Engineer: The target is the UPF0122 protein JFY71_08260 from Bacillota, or possibly one domain of it: MEKLVEVAILFDYYGELLSKKQFKMVDEYYNEDLSLTEIAELNNISKQAVSENLKRAINKLYSFEKKLNLINKGYNASKLLKKIKEDLNNLALKYSFSEEIIYKDIIFEIDKFLDENAGDNYL

The starting design is a nanobody: QLQLVESGGGLVQAGGSLRLSCTASGSTGNMGWFRQGPGKEREFVAVIFSPFGVTYYVDSVKGRFTISRDNAKNTLYLQMNSLKSEDTAVYYCAAKGRGQRRFIYWGKGTRVTVSS

Structure prediction before any mutation:
């Protein structure tokens, strides 16, 4: 996975834990596609200072995932639940219980988890 | 429209405790607490991540504050112990909506004043 995509995913998960200044600068570079020069002008600092601030902010984003492991945990849980859902569907077809309320409720809860963890597959 | 209502703020002496509550009008993703002290910018305090219930705290409250969540009641809690004058702030509950990656739902806040 390219670092640009990795940082975007980390920023989506952990960006709000950054300082306001760090959040803004990462958003400008990775989401608004501003150059280091443009960011430097907007913030009245040198291009070198922008590069150093971005590096520190990105390192902090990676450290959050290292400590909390939420992206990786969500990915692994989603893989397992997709497999469980597939096997339940096969059983429901084999034994003709696709219309049972309990079966539909189980599928709904699995789908709810999978929806909440969409897009977590980078680490 | 998801609504968040905080309660439990008040005046407390330093060293005391308060428990804040935040009731959501429906299901949420991640939830957290932020605060804004007098003359300061709003700052992160604590977050609880869905669905695993992992928590994270700003260093200044670590060991003193505990975030927790009752999913059946759609209620977020902040237990604040060993309160200091620096903890004086308006405390805001925040939540992520479905498919949202930022905290976009905010309560009106509850005031906590810690006196010497």
């Amino acid at each position: 996975m390219e670092k640009l995509v990795e940082v975007a995913i980390l920023f989506d998960y952990y960006g709000e834990l950054l300082s306001k200044k760090q959040f803004k600068m990462v958003d400008e570079y990775y989401n608004e596609d501003l150059s280091l020069t443009e960011i430097a002008e907007l913030n009245n600092i040198s291009k070198q200072a922008v590069s150093e601030n971005l590096k520190r902010a990105i390192n902090k984003l990676y450290s959050f995932e290292k400590k909390l492991n939420l992206i990786n945990k969500g990915y692994n849980a989603s893989k397992l639940l997709k497999k469980i859902k597939e096997d339940l569907n096969n059983l429901a077809l084999k034994y003709s219980f696709s219309e049972e309320i309990i079966y539909k409720d189980i599928i709904f809860e699995i789908d709810k988890f999978l929806d909440e963890n969409a897009g977590d597959n980078y680490l | 429209q998801l609504q968040l209502v905080e309660s439990g703020g008040g005046l407390v002496q330093a060293g005391g405790s308060l428990r804040l509550s935040c009731t959501a009008s429906g299901s949420t993703g991640n939830m957290g607490w932020f605060r804004q002290g007098p003359g300061k910018e709003r700052e992160f305090v604590a977050v609880i991540f869905s669905p695993f219930g992992v928590t994270y705290y700003v260093d200044s409250v670590k060991g003193r504050f505990t975030i927790s969540r009752d999913n059946a009641k759609n209620t977020l809690y902040l237990q604040m112990n060993s309160l200091k004058s620096e903890d004086t702030a308006v405390y805001y509950c925040a939540a992520k909506g479905r498919g949202q990656r930022r905290f976009i739902y905010w309560g009106k806040g509850t005031r906590v004043t810690v006196s010497s």

How does it sit on the target?

Analyst: Structures and binding outcomes here are all predictions from modelled interfaces, not measurements. Numbering is sequential along each chain, with no antibody scheme.

The binder's framework F44 and CDR2 residues F49, V54 and Y56 cover a helical, hydrophobic patch made of target Y14, L17, F64, L68 and L70. Nearby, binder P51 meets target F113, and F52 lies against target K73 and G74. In CDR3, R101 reaches target D12, A118 and D120, while F103 rests on target E16.

Engineer: Taking that as the parent sequence, what does F52Y do?

Analyst: Predicted affinity decreases. Phenylalanine lies against target K73 and G74, where glycine lets a ring approach the helix closely. An added hydroxyl may be hard to accommodate there, but the variant has no reliable pose to confirm this.

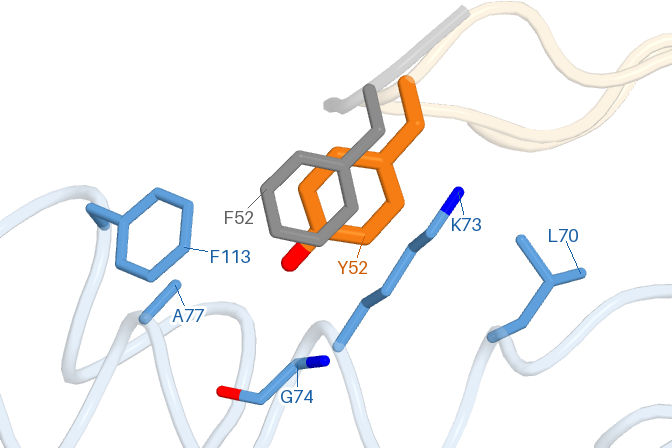
F52Y is shown near target K73, G74 and A77, with the old side chain gray, the new one orange and target residues blue. Here and below, any dashes link polar atoms that lie close in one sampled model; the discussion ignores those that don't recur across predictions.

Engineer: What about V54I, in the same loop?

Analyst: Predicted affinity is about the same, so the parent sequence stays. Valine touches target L68 and L70, whereas the longer isoleucine touches L70 and K73, apparently an even trade.

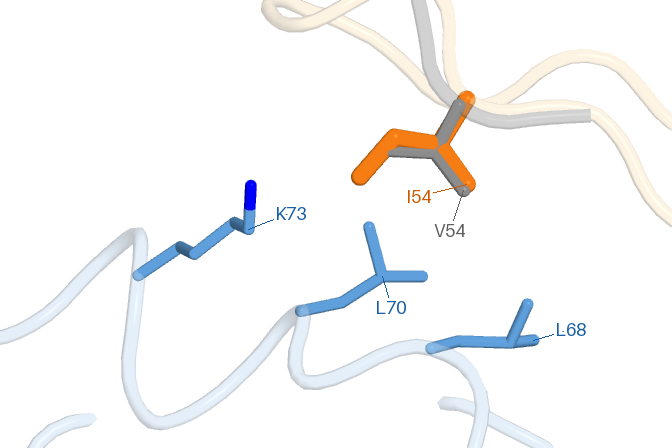
V54I is shown with target L68, L70 and K73.

Engineer: How does G99L in CDR3 fare?

Analyst: The modelled interface deteriorates. G99 has no consistent target contact and the variant cannot be placed confidently, so contacts don't explain the result. The loop may need glycine's small size or backbone freedom.

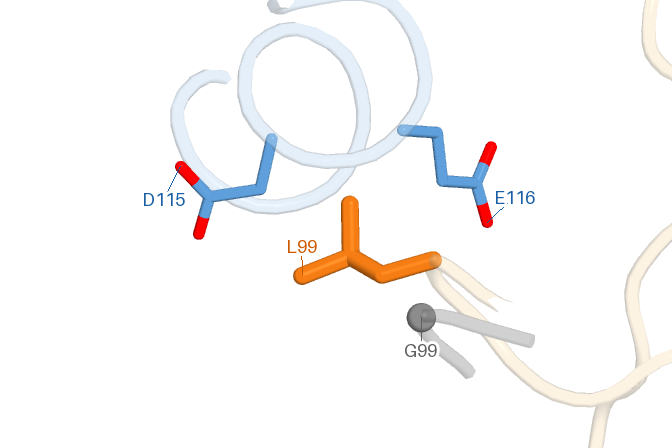
G99L appears beside target D115 and E116.

Engineer: And the pair V54L+R101G?

Analyst: Predicted affinity decreases, and the pose becomes uncertain. Leucine adds bulk beside target L68 and L70. Glycine removes an arginine that rests on target D12, hydrogen-bonds to the A118 backbone and forms a salt bridge with D120. That loss looks costly, though this variant doesn't separate the mutations.

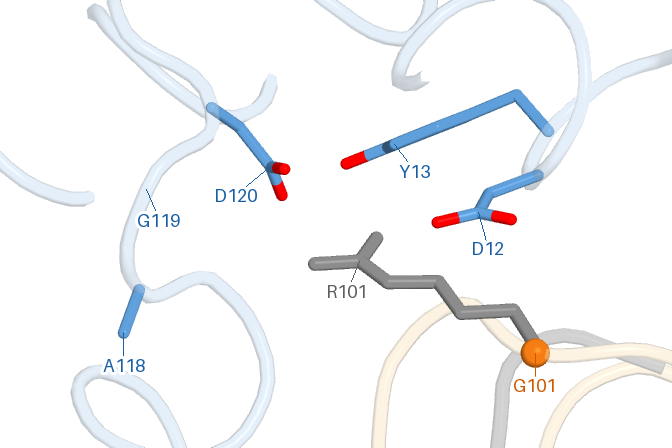
The R101G mutation is shown with target D12, A118 and D120.

Engineer: What happens with S27Y in CDR1?

Analyst: The modelled interface holds roughly level, and the mutation isn't kept. Neither serine nor tyrosine engages the target steadily. Binder F34 picks up a contact with target E16, without evident benefit.

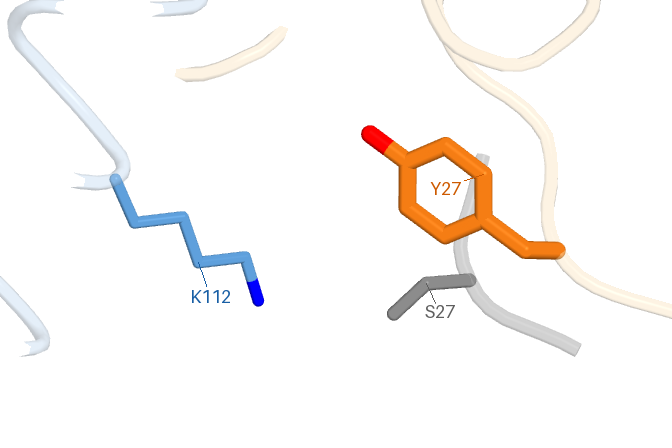
S27Y is drawn with target K112.

Engineer: Back in CDR2, what about F49L+T55V?

Analyst: The modelled interface deteriorates, leaving no dependable pose. The F49 ring spans target Y14, L68 and L70, while T55 only grazes L68. Leucine may fill that patch less completely, but the loss of threonine's hydroxyl could also matter.

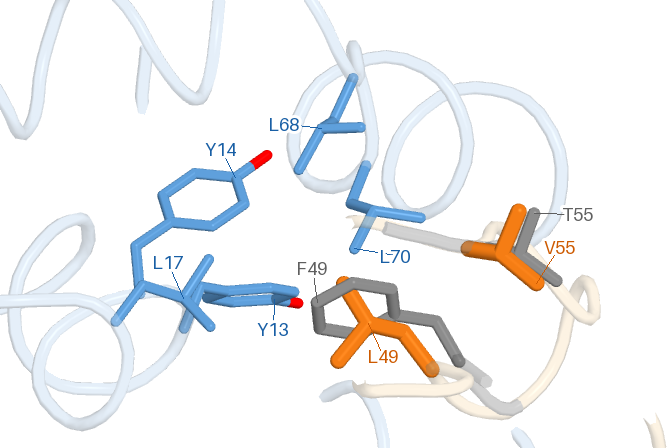
F49L+T55V is shown with target Y14, L17, L68 and L70.

Engineer: How does F49I+P51S compare with the parent sequence?

Analyst: Its predicted affinity decreases. A branched side chain replaces the flat ring on target Y14, L68 and L70, and a flexible, polar serine replaces the proline against target F113. Either could loosen the loop's fit, though the new contacts are unresolved.

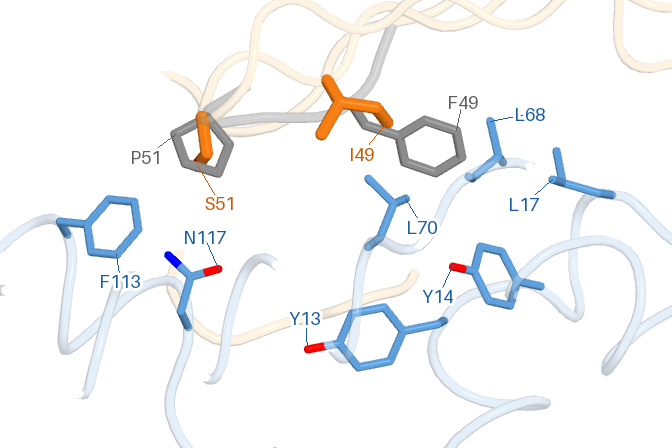
F49I+P51S appears with target Y14, L68, L70 and F113.

Engineer: What does R101W do?

Analyst: It decreases predicted affinity, and no convincing pose emerges. Tryptophan offers a broad surface but no charge, so it cannot reproduce arginine's salt bridge to target D120. With target D12 also close, this site plausibly prefers a cation.

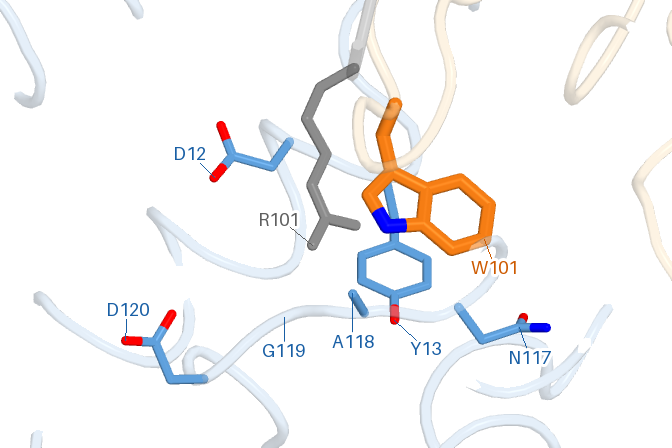
R101W is shown among target D12, Y13, A118 and D120.

Engineer: And R101Y?

Analyst: The modelled interface deteriorates here too, with the binder's placement unclear. Tyrosine could in principle replace arginine's hydrogen bond to the target A118 backbone, but it is neutral. Bulk and a hydrogen-bond donor seem insufficient between the target's aspartates.

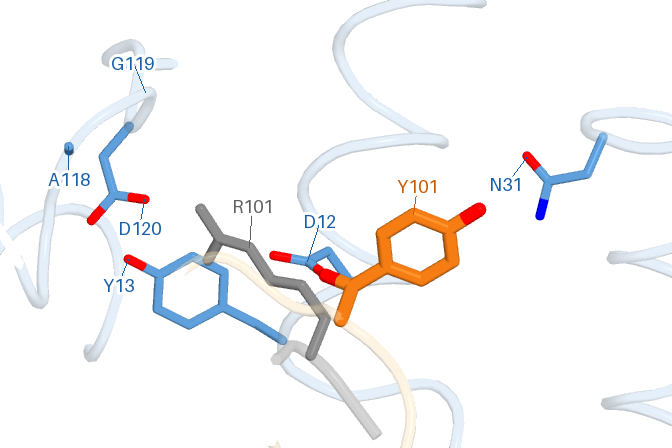
R101Y is drawn with target D12, Y13, A118 and D120.

Engineer: What comes of F52V+Y56V?

Analyst: Predicted affinity decreases. The binder gives up one ring against target K73 and G74 and another against L17, F64 and L68. Valines probably lack the reach to replace them, but there is no trustworthy pose, and the pair doesn't reveal each mutation's share.

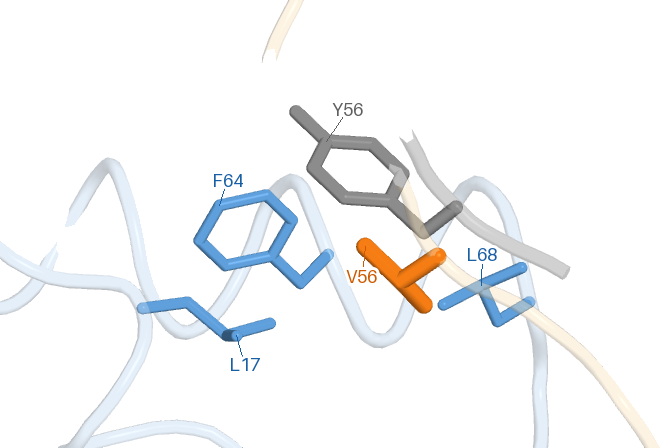
The Y56V mutation is shown with target L17, F64 and L68.

Engineer: What about Y56N?

Analyst: The modelled interface deteriorates. Tyrosine covers target L17, F64 and L68, all nonpolar, and a short, polar asparagine is probably a poor partner for them. Where the variant would sit is uncertain.

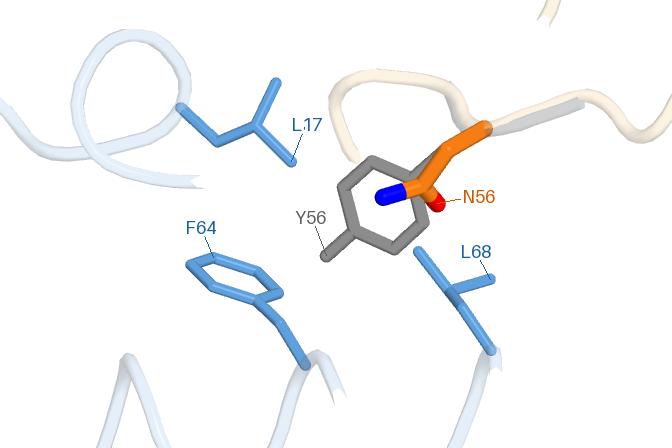
Y56N is laid onto the earlier design's pose, beside target L17, F64 and L68.

Engineer: And Y56V by itself?

Analyst: Predicted affinity decreases even with binder F52 intact, again without a reliable pose. Valine is hydrophobic, so that property alone appears inadequate for target L17, F64 and L68. Together with Y56N, this suggests that the ring's size and shape matter.

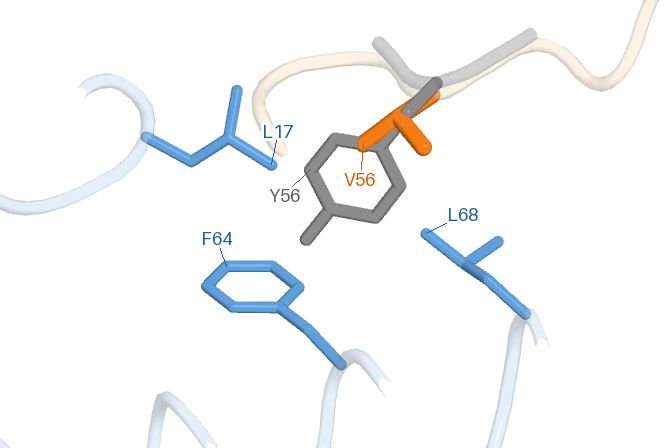
Y56V appears next to target L17, F64 and L68.

Engineer: How does V54D fare?

Analyst: Predicted affinity increases. Aspartate gives up valine's contact with target L68, keeps L70 and forms a salt bridge with K73. Binder F49 also gains target L17. Isoleucine reaches the same lysine without benefit, so charge pairing at the edge of the hydrophobic patch is the likely advantage. V54D joins the parent sequence.

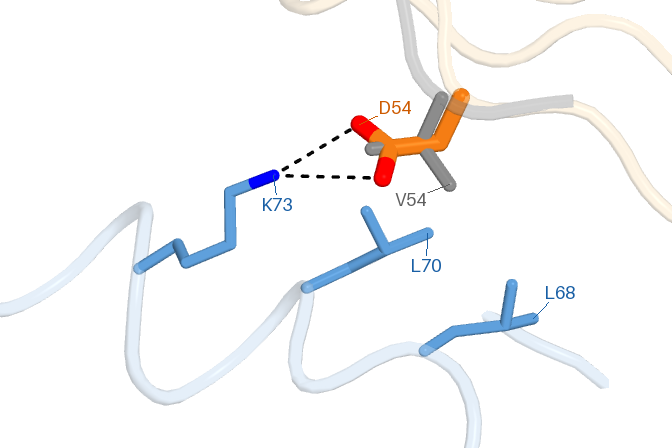
V54D is shown with target L68, L70 and K73.

Engineer: On that background, what does F103M do?

Analyst: The modelled interface improves. Like phenylalanine, methionine rests against target E16, but there is now a backbone hydrogen bond to that residue as well. The slimmer, flexible side chain may let CDR3 settle into a better geometry. The parent sequence now carries V54D+F103M.

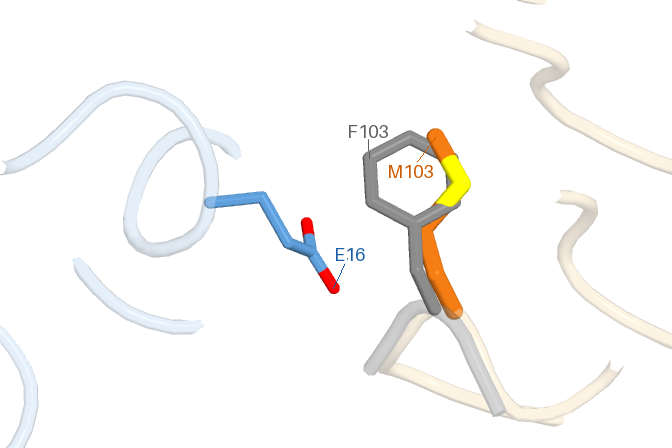
F103M is drawn beside target E16.

Engineer: What about R101G as a single mutation?

Analyst: Predicted affinity decreases. In this parent sequence, R101 lies against target D12 and forms a salt bridge with it, whereas glycine makes no lasting contact.

CDR3 rearranges around the gap. Binder R102 leaves target F23 and D27 to pair with D12, M103 loses its packing against target E16 as I104 moves in, and R98 meets target E116. The new contacts apparently don't repay the losses.

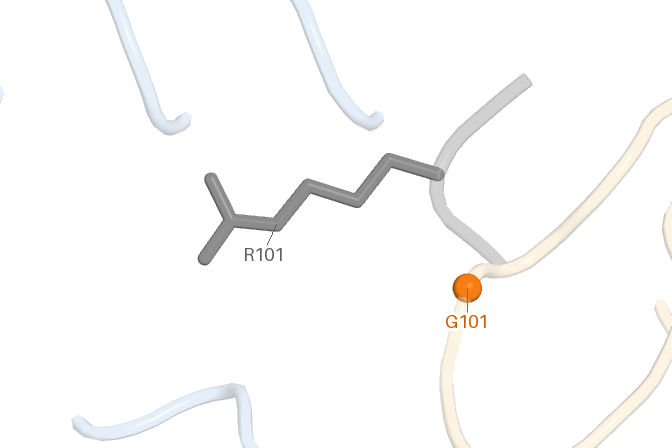
R101G is shown with the old binder laid onto the new pose and no target residue close enough to draw.

Engineer: And P51V+R101S?

Analyst: The modelled interface deteriorates. Proline here touches target F113 and N117, while valine keeps only F113. Serine still meets target D12 but cannot form arginine's salt bridge. Meanwhile, binder V47 takes over from F49 against target L17. Either mutation could be responsible, though the lost charge fits the other results at 101.

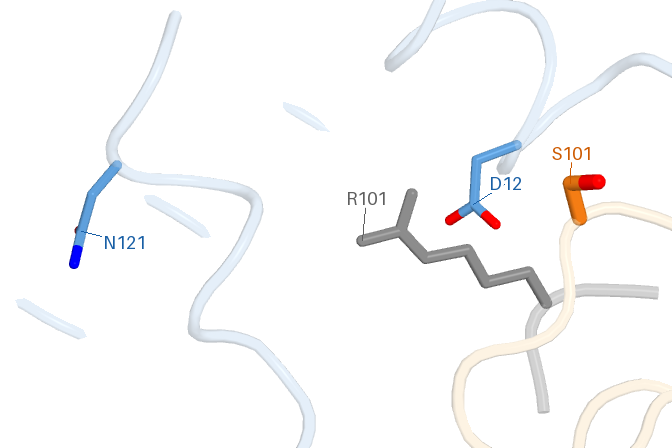
The R101S mutation appears with target D12 and N121.

Engineer: What is the outcome for F49S+F52Y?

Analyst: Predicted affinity decreases sharply, and no credible pose remains. Serine removes the ring spanning target Y14, L17, L68 and L70, while tyrosine adds a hydroxyl near target K73, G74 and A77. F52Y alone is unfavorable in the starting design, and uncovering the hydrophobic patch probably compounds that.

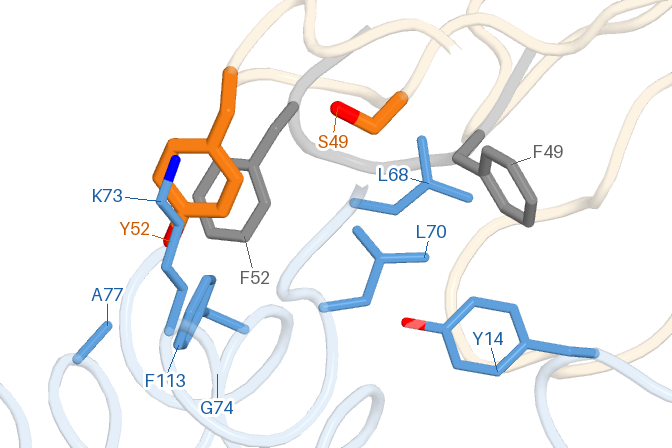
F49S+F52Y is shown with target Y14, L68, L70, K73, G74 and A77.

Engineer: What about Y56N+R102K?

Analyst: The modelled interface deteriorates severely, with the new contacts unresolved. Y56N, already unfavorable alone, takes the ring away from target L17, F64 and L68. Binder R102 lies on target F23 and pairs with D27; lysine keeps its charge but lacks the flat guanidinium group. How much that adds to the loss is unknown.

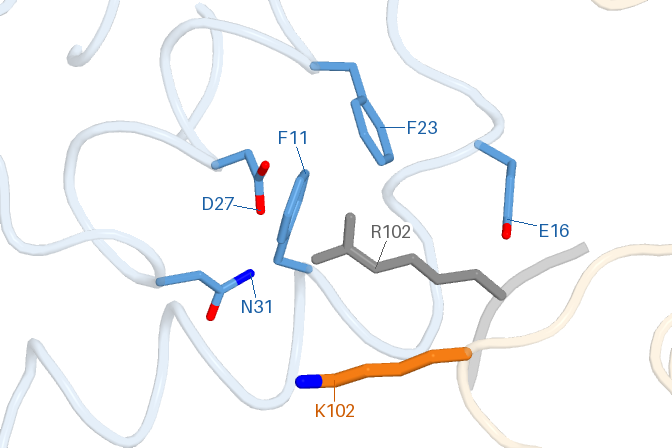
The R102K mutation is laid onto the earlier design's pose, near target F11, F23 and D27.

Engineer: How about N30D+I104D, in CDR1 and CDR3?

Analyst: Predicted affinity increases, and both mutations enter the parent sequence. Neither position holds a steady target contact before or after, so direct contacts don't explain the gain. Binder R102, however, exchanges its salt bridge to target D27 for one to D12 and gains contact with F11. The aspartates may reposition CDR3 indirectly, but neither can be credited alone.

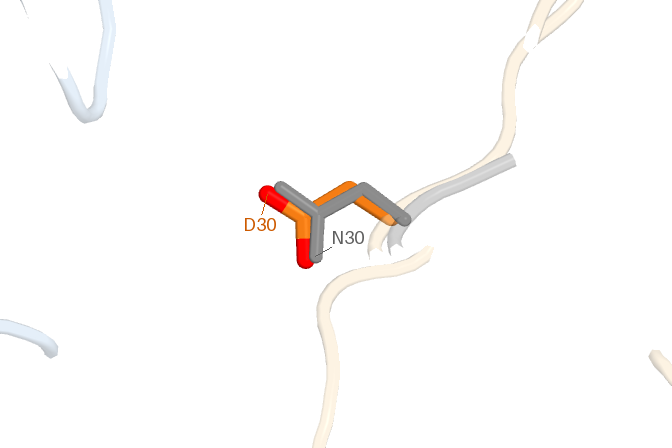
The N30D mutation is shown with no target residue close enough to draw.

Engineer: Which design is best overall?

Analyst: It carries N30D+V54D+F103M+I104D: QLQLVESGGGLVQAGGSLRLSCTASGSTGDMGWFRQGPGKEREFVAVIFSPFGDTYYVDSVKGRFTISRDNAKNTLYLQMNSLKSEDTAVYYCAAKGRGQRRMDYWGKGTRVTVSS

Its predicted affinity is far above that of the starting design, with moderate confidence in the modelled interface.

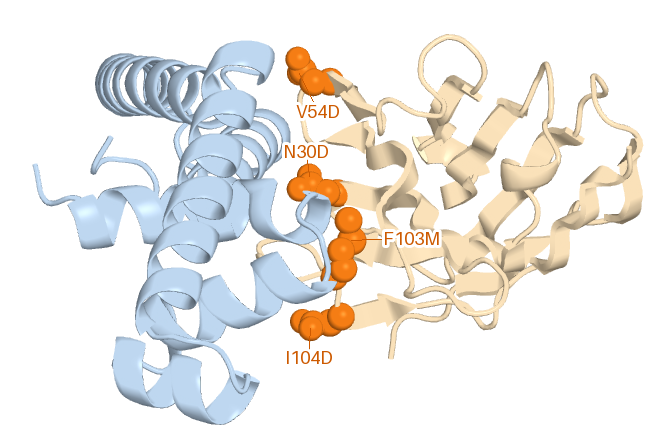
The final complex shows the target in pale blue and the binder in pale orange, with side chains that differ from the start as orange spheres.

Engineer: So what does this target want from a binder?

Analyst: The predictions favor aromatic rings at binder 49 and 56 over target Y14, L17, F64, L68 and L70, supported by binder F44 and V47 on target L17. Around that core, they favor keeping P51 against target F113 and phenylalanine at 52 against target K73, with aspartate at 54 to pair with that lysine.

In CDR3, they favor positive charge facing the target's acidic residues. In the final model, binder R101 pairs with target D120, R102 with D12, and R98 with E116, although R98 also sits near the like-charged target K112. Binder K96 hydrogen-bonds to the target D12 backbone, and flexible M103 suits target E16. Aspartates at 30 and 104 are favored as a pair, apparently indirectly.

The predictions disfavor shrinking the core rings, adding a hydroxyl at 52, putting leucine at 99, or replacing R101 with a neutral residue, whether small or bulky.